# Notes on a nanobody against a DUF6036 domain-containing protein

The target was a DUF6036 domain-containing protein from Gammaproteobacteria, and the sequence shown may be a single domain of it.

Target sequence: MNRSQLEHIIRASAAILATDQFVIVGSQSILGTYPEATGTFAESVEADLYPMDTPGNAEILSATIGEESHFHSTFGVYADGVSEETSILPAGWRDRLVKVQNENTAGAIGWCLDPTDLAIAKHIAGREKDNLFTAAMAQHGMIDESAFIERLETVDLPPEHRERVLRRFTAQTAAAGPRTDPTDPAECTA

The binder was a nanobody of 117 residues, numbered here sequentially along the chain rather than by an antibody scheme.

Starting design: QVQLQESGGGLVQPGGSLRLSCAASGFTISGFSLRWYRQAPGEEREFVAFISWDGGTINYADSVKGRFTISRDNGKNTLYLQMNSLKPEDTAVYFCVAINIFTPFSWGQGTQVTVSS

The structures and the outcomes alike were computed, not measured: they are a model's predictions of how well the two proteins fit together.

In the starting pose, the nanobody sat against the target's helices and the loops beside them. Its CDR3 supplied much of the greasy contact. Binder Phe102 lay against the target's His70, Phe71 and Phe75, while binder Ile99 and Phe105 both met the target's Arg11 and Ala106. CDR1 and CDR2 covered the stretch from Ala14 to Ala18. The framework contributed too, with binder Glu44 forming a salt bridge to the target's Lys99 and binder Tyr37 hydrogen bonding to the target's Asp20. Each variant below was compared with the best design up to that point, called the baseline.

1. The first variant was R35S, in CDR1. Arg35 of the binder lay against the target's Ala14. For the R35S variant, predicted affinity for the target fell far below the baseline, which was kept. The model could not place Ser35 reliably. Serine is much shorter than arginine and carries no charge, so the loss of reach, charge or both may have been responsible.

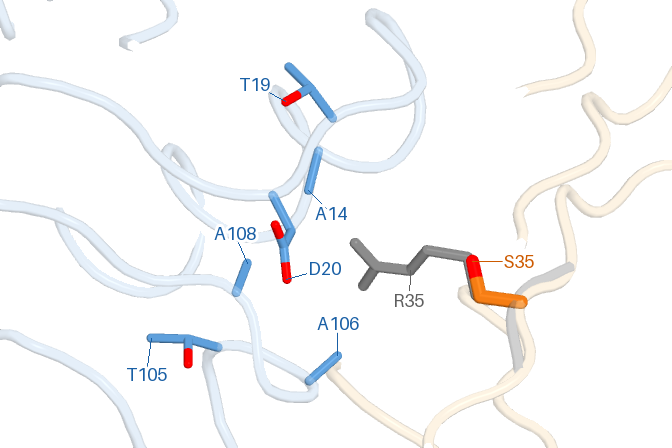
Close-up of R35S laid onto the earlier design's pose, with the old side chain in gray, the new one in orange and target residues, including Ala14, Asp20 and Ala106, in blue. Only one of the repeated predictions is pictured each time, with dashes for its possible hydrogen bonds; a bond that most other predictions lack is treated as absent in the text.

2. The next variant was F105Y, in CDR3. Phe105 of the binder packed against the target's Arg11, Asn104 and Ala106. If F105Y were tested, it was expected to come out behind the baseline, so the starting design stayed in place. Tyr105 kept those neighbors, added contact with the target's Glu103, and hydrogen bonded to the backbone of Glu103 and Asn104. The contacts therefore do not explain the loss; the extra hydroxyl may have cost more than its new bonds returned.

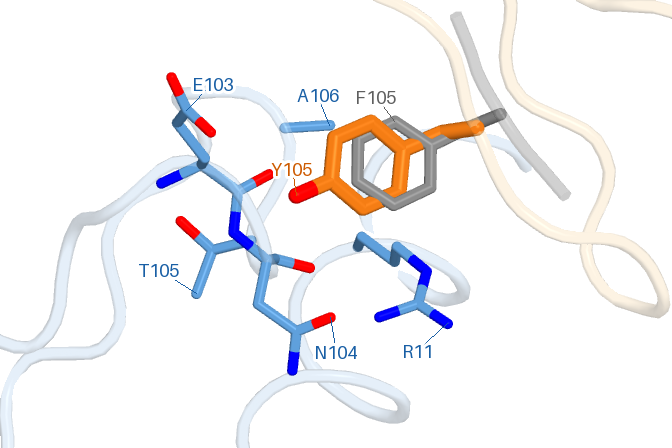
Close-up of F105Y beside the target's Arg11, Glu103, Asn104 and Ala106.

3. The third variant was I101V, also in CDR3. Ile101 of the binder made a hydrogen bond to the target's His8 through its own backbone, and its side chain packed on the target's Ala12. The I101V variant was predicted to show weaker binding than the baseline, which did not change. No dependable contacts were predicted for Val101. Valine is slightly smaller than isoleucine, so it may have filled this greasy spot less well.

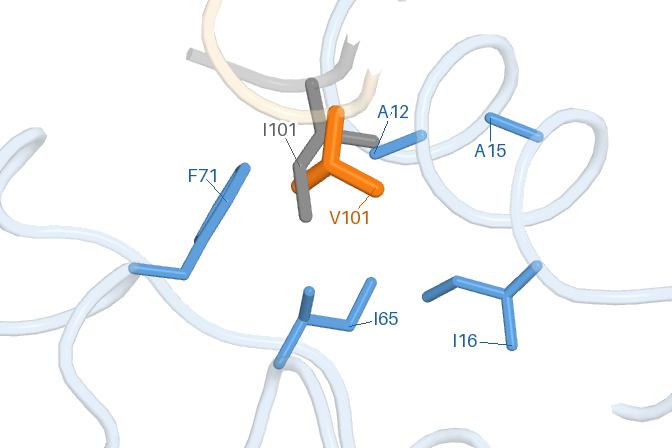
Close-up of I101V near the target's Ala12, Ala15, Ile16, Ile65 and Phe71.

4. The fourth variant, F105E, returned to CDR3 position 105, where the baseline's Phe105 packed on the target's Arg11, Asn104 and Ala106. For the F105E variant, predicted affinity fell far below the baseline, and the starting design was retained. The model was unsure where Glu105 would sit. A negative charge close to the target's own Glu103 was probably unwelcome, even with Arg11 nearby.

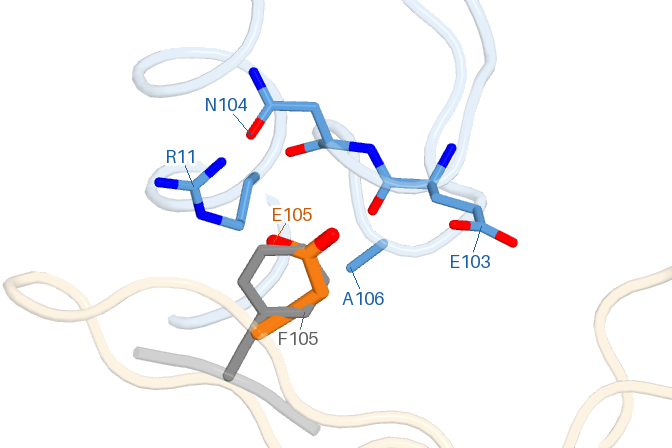
Close-up of F105E with the target's Arg11, Glu103, Asn104 and Ala106.

5. The fifth variant was N59D, in CDR2. The side chain of binder Asn59 hydrogen bonded to the backbone of the target's Ala18 and also packed on that residue. If N59D were tested, it was expected to come out far behind the baseline, which again stood. The predicted position of Asp59 could not be relied on. Aspartate is almost the same size as asparagine, so the added negative charge is the likelier culprit.

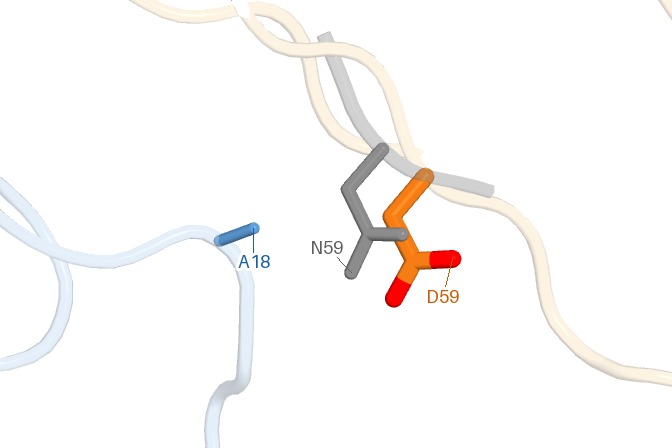
Close-up of N59D beside the target's Ala18.

6. The sixth variant, N59F, replaced the same CDR2 residue, with its hydrogen bond to the backbone of the target's Ala18 and its packing there. The N59F variant was predicted to show much weaker binding than the baseline, so the starting design was still the one to beat. Phe59 had no trustworthy placement. Its side chain is bulkier and cannot hydrogen bond as an amide does, and either difference could have hurt.

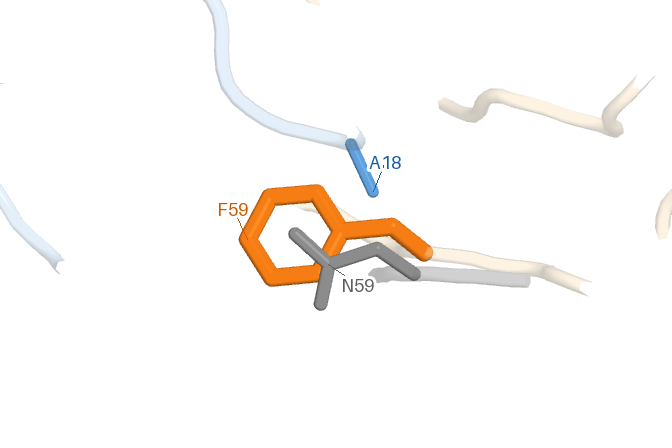
Close-up of N59F beside the target's Ala18.

7. The seventh variant was F50P, in CDR2. Phe50 of the binder packed on the target's Ala18. For the F50P variant, predicted affinity rose above the baseline, and this design became the new baseline. Pro50 still touched Ala18. Elsewhere, binder Arg35 gained a salt bridge with the target's Asp20 and binder Tyr37 a hydrogen bond to the backbone of Ala108, while binder Asn59 lost its packing on Ala18. The smaller, stiffer proline may have let the surrounding residues settle better.

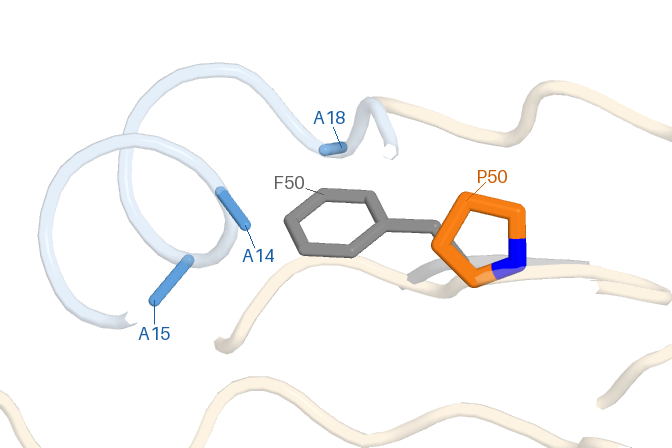
Close-up of F50P with the target's Ala14, Ala15 and Ala18.

8. The eighth variant was S33T, in CDR1. Ser33 of the binder packed on the target's Ala15. If S33T were tested, it was expected to come out far behind the baseline, so the F50P design was kept. Thr33 still packed on Ala15 and even hydrogen bonded to its backbone, but two links to the target's Asp20 disappeared: the salt bridge from binder Arg35 and the hydrogen bond from binder Tyr37. The extra methyl group may have disturbed a tight fit.

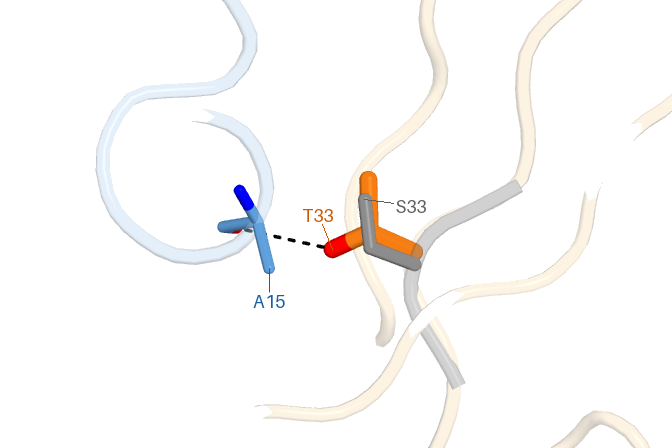
Close-up of S33T beside the target's Ala15.

9. The ninth variant was R35Q, in CDR1. In this baseline, binder Arg35 formed a salt bridge with the target's Asp20, hydrogen bonded to the backbone of Ala14 and Thr19, and packed on Ala14. The R35Q variant was predicted to show much weaker binding than the baseline, and the F50P design remained. Gln35 could not be positioned with confidence. Glutamine can hydrogen bond but has no positive charge to pair with Asp20, a likely reason for the drop.

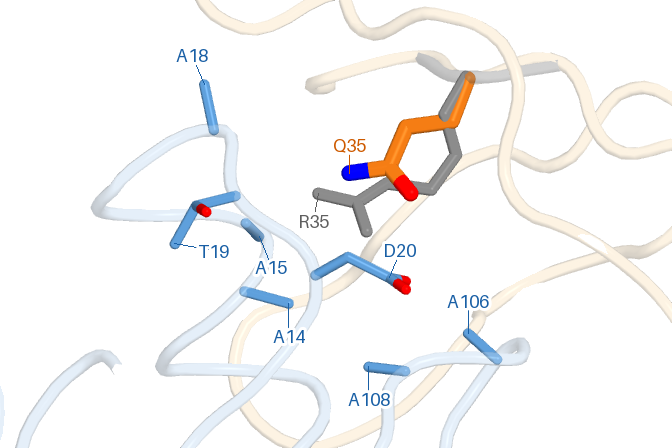
Close-up of R35Q laid onto the earlier design's pose, with target residues including Ala14, Thr19 and Asp20.

10. The tenth variant was V97M, in CDR3. Val97 of the binder made only slight contact with the target's Ala106. For the V97M variant, predicted affinity fell far below the baseline, which stayed as it was. No reliable contacts emerged for Met97. So small a contact does not account for so large a drop; the longer methionine may have lacked room.

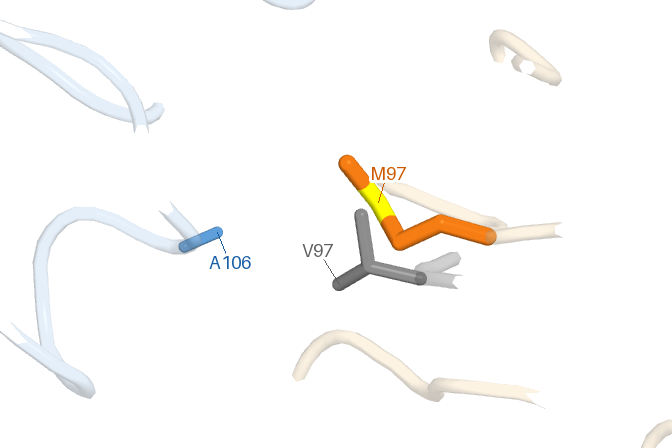
Close-up of V97M near the target's Ala106.

11. The eleventh variant was F105S, in CDR3. Phe105 of the binder now packed on the target's Arg11, Glu103, Asn104 and Ala106. If F105S were tested, it was expected to come out about level with the baseline, and the F50P design was carried on. Ser105 touched only Ala106, while binder Tyr37 gained packing on the target's Asp20. Much of the phenylalanine's contact was apparently dispensable.

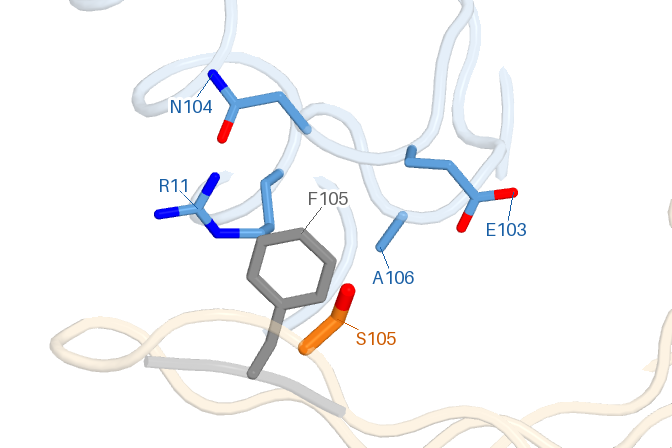
Close-up of F105S with the target's Arg11, Glu103, Asn104 and Ala106.

12. The twelfth variant was F105G, at the same place and with the same four target neighbors around the old Phe105. The F105G variant was predicted to show binding roughly on par with the baseline, which was not replaced. Gly105 only grazed the target's Arg11. Nearby, binder Ile99 exchanged Ala106 for Arg11 and Ala14, binder Ile101 exchanged Ala12 for Phe71, and binder Arg35 lost its packing on Ala14. These shifts may have offset the missing ring.

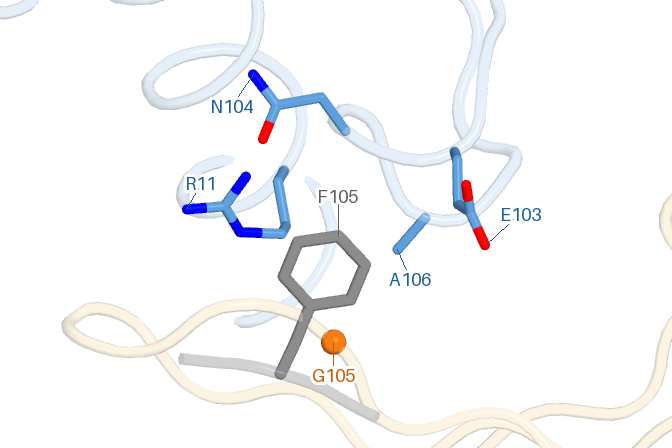
Close-up of F105G with the target's Arg11, Glu103, Asn104 and Ala106.

13. The thirteenth variant was S33A, in CDR1, where binder Ser33 packed on the target's Ala15. For the S33A variant, predicted affinity fell below the baseline, and the F50P design held its place. Ala33 kept the same packing, so the listed contacts do not explain the drop. The missing hydroxyl, the one polar group removed, is a possible cause.

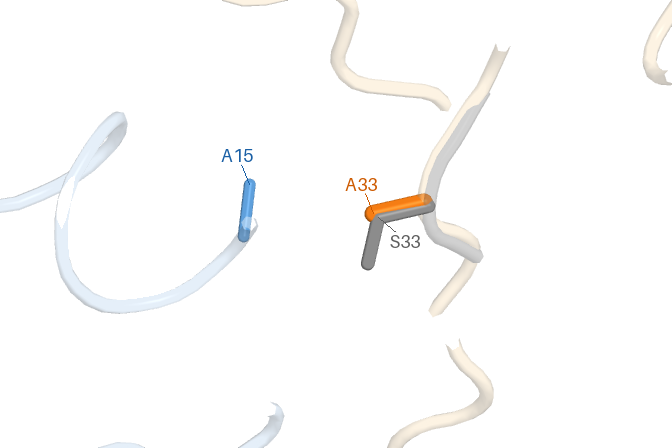
Close-up of S33A beside the target's Ala15.

14. The fourteenth variant was S33L, again replacing the serine that packed on the target's Ala15. If S33L were tested, it was expected to come out far behind the baseline, which was unchanged. The model offered no firm position for Leu33. Leucine is larger than serine and has no polar group, so crowding is a reasonable suspicion.

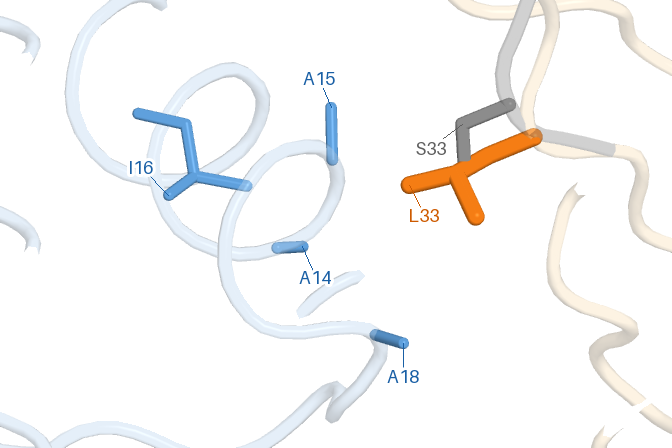
Close-up of S33L with the target's Ala14, Ala15, Ile16 and Ala18.

15. The fifteenth variant was P104G, in CDR3. Pro104 of the binder had no steady contact with the target. The P104G variant was predicted to show far stronger binding than the baseline, and it became the new baseline, carrying F50P as well. Gly104 also made no steady contact, though binder Ile99 gained packing on the target's Arg11. That one contact hardly explains so large a gain; glycine's flexibility may have let the loop fit better.

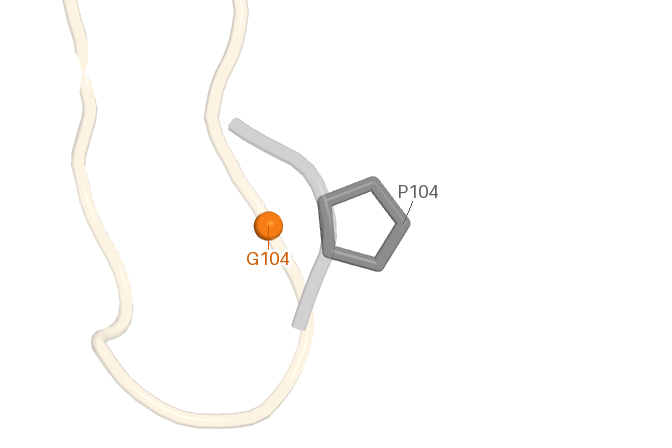
Close-up of P104G, where no target residue is close enough to be drawn.

16. The sixteenth variant was F105W, in CDR3, made in the P104G baseline. Phe105 of the binder packed on the target's Arg11, Glu103, Asn104 and Ala106. For the F105W variant, predicted affinity fell far below the baseline, which was retained. Trp105 could not be placed dependably. Tryptophan is larger than phenylalanine, and this site may not have had space for it.

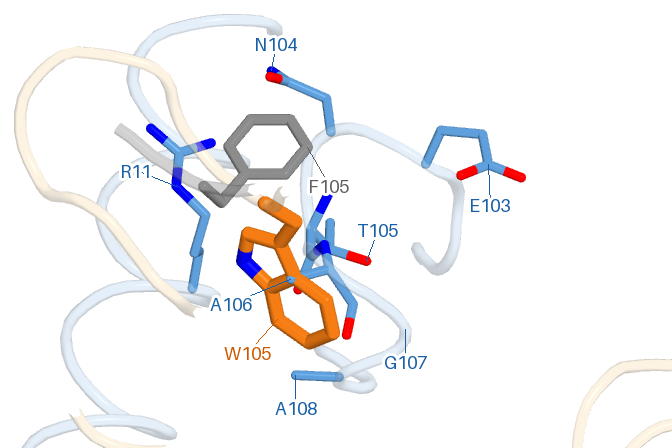
Close-up of F105W laid onto the earlier design's pose, with target residues including Arg11, Glu103, Asn104 and Ala106.

The overall best was therefore the starting design with F50P + P104G, predicted to bind far better than the start.

Final design: QVQLQESGGGLVQPGGSLRLSCAASGFTISGFSLRWYRQAPGEEREFVAPISWDGGTINYADSVKGRFTISRDNGKNTLYLQMNSLKPEDTAVYFCVAINIFTGFSWGQGTQVTVSS

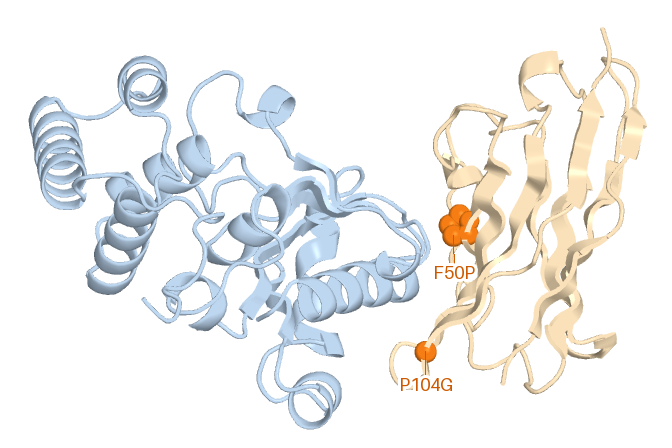
The whole final complex, with the target in pale blue, the binder in pale orange and the side chains that differ from the start as orange spheres.

What this target wanted from a binder, according to these predictions, was a greasy CDR3 framed by well-placed polar and charged groups. Binder Phe102 sat against the target's His70, Phe71, Thr74 and Phe75, and binder Ile99 and Ile101 covered the helix around Arg11, Ala12 and Ala15. At 101, the predictions favored isoleucine over the smaller valine.

Charge had to match its surroundings. The predictions favored arginine at 35, near the target's Asp20, over both serine and glutamine. In the final model, binder Arg45 also paired with the target's Glu103, and binder Glu44 with Lys99, though neither position was varied. At 59, they favored the neutral amide of asparagine, beside Ala18, over a negative charge or an aromatic ring.

Position 33, against Ala15, appeared to need a side chain both small and polar: serine was favored over alanine, threonine and leucine. At 105, phenylalanine, serine and glycine were predicted to do about equally well, while tyrosine, glutamate and tryptophan did worse; a large contact there was not needed, and added bulk, polarity on the ring or negative charge is best avoided. These comparisons spanned different baselines, so they are only a guide. Methionine at 97 was also disfavored.

Finally, the two predicted gains came from proline at 50 and glycine at 104. Neither owed much to new contacts of its own, which suggests that loop shape deserves as much attention as the residues that touch the target.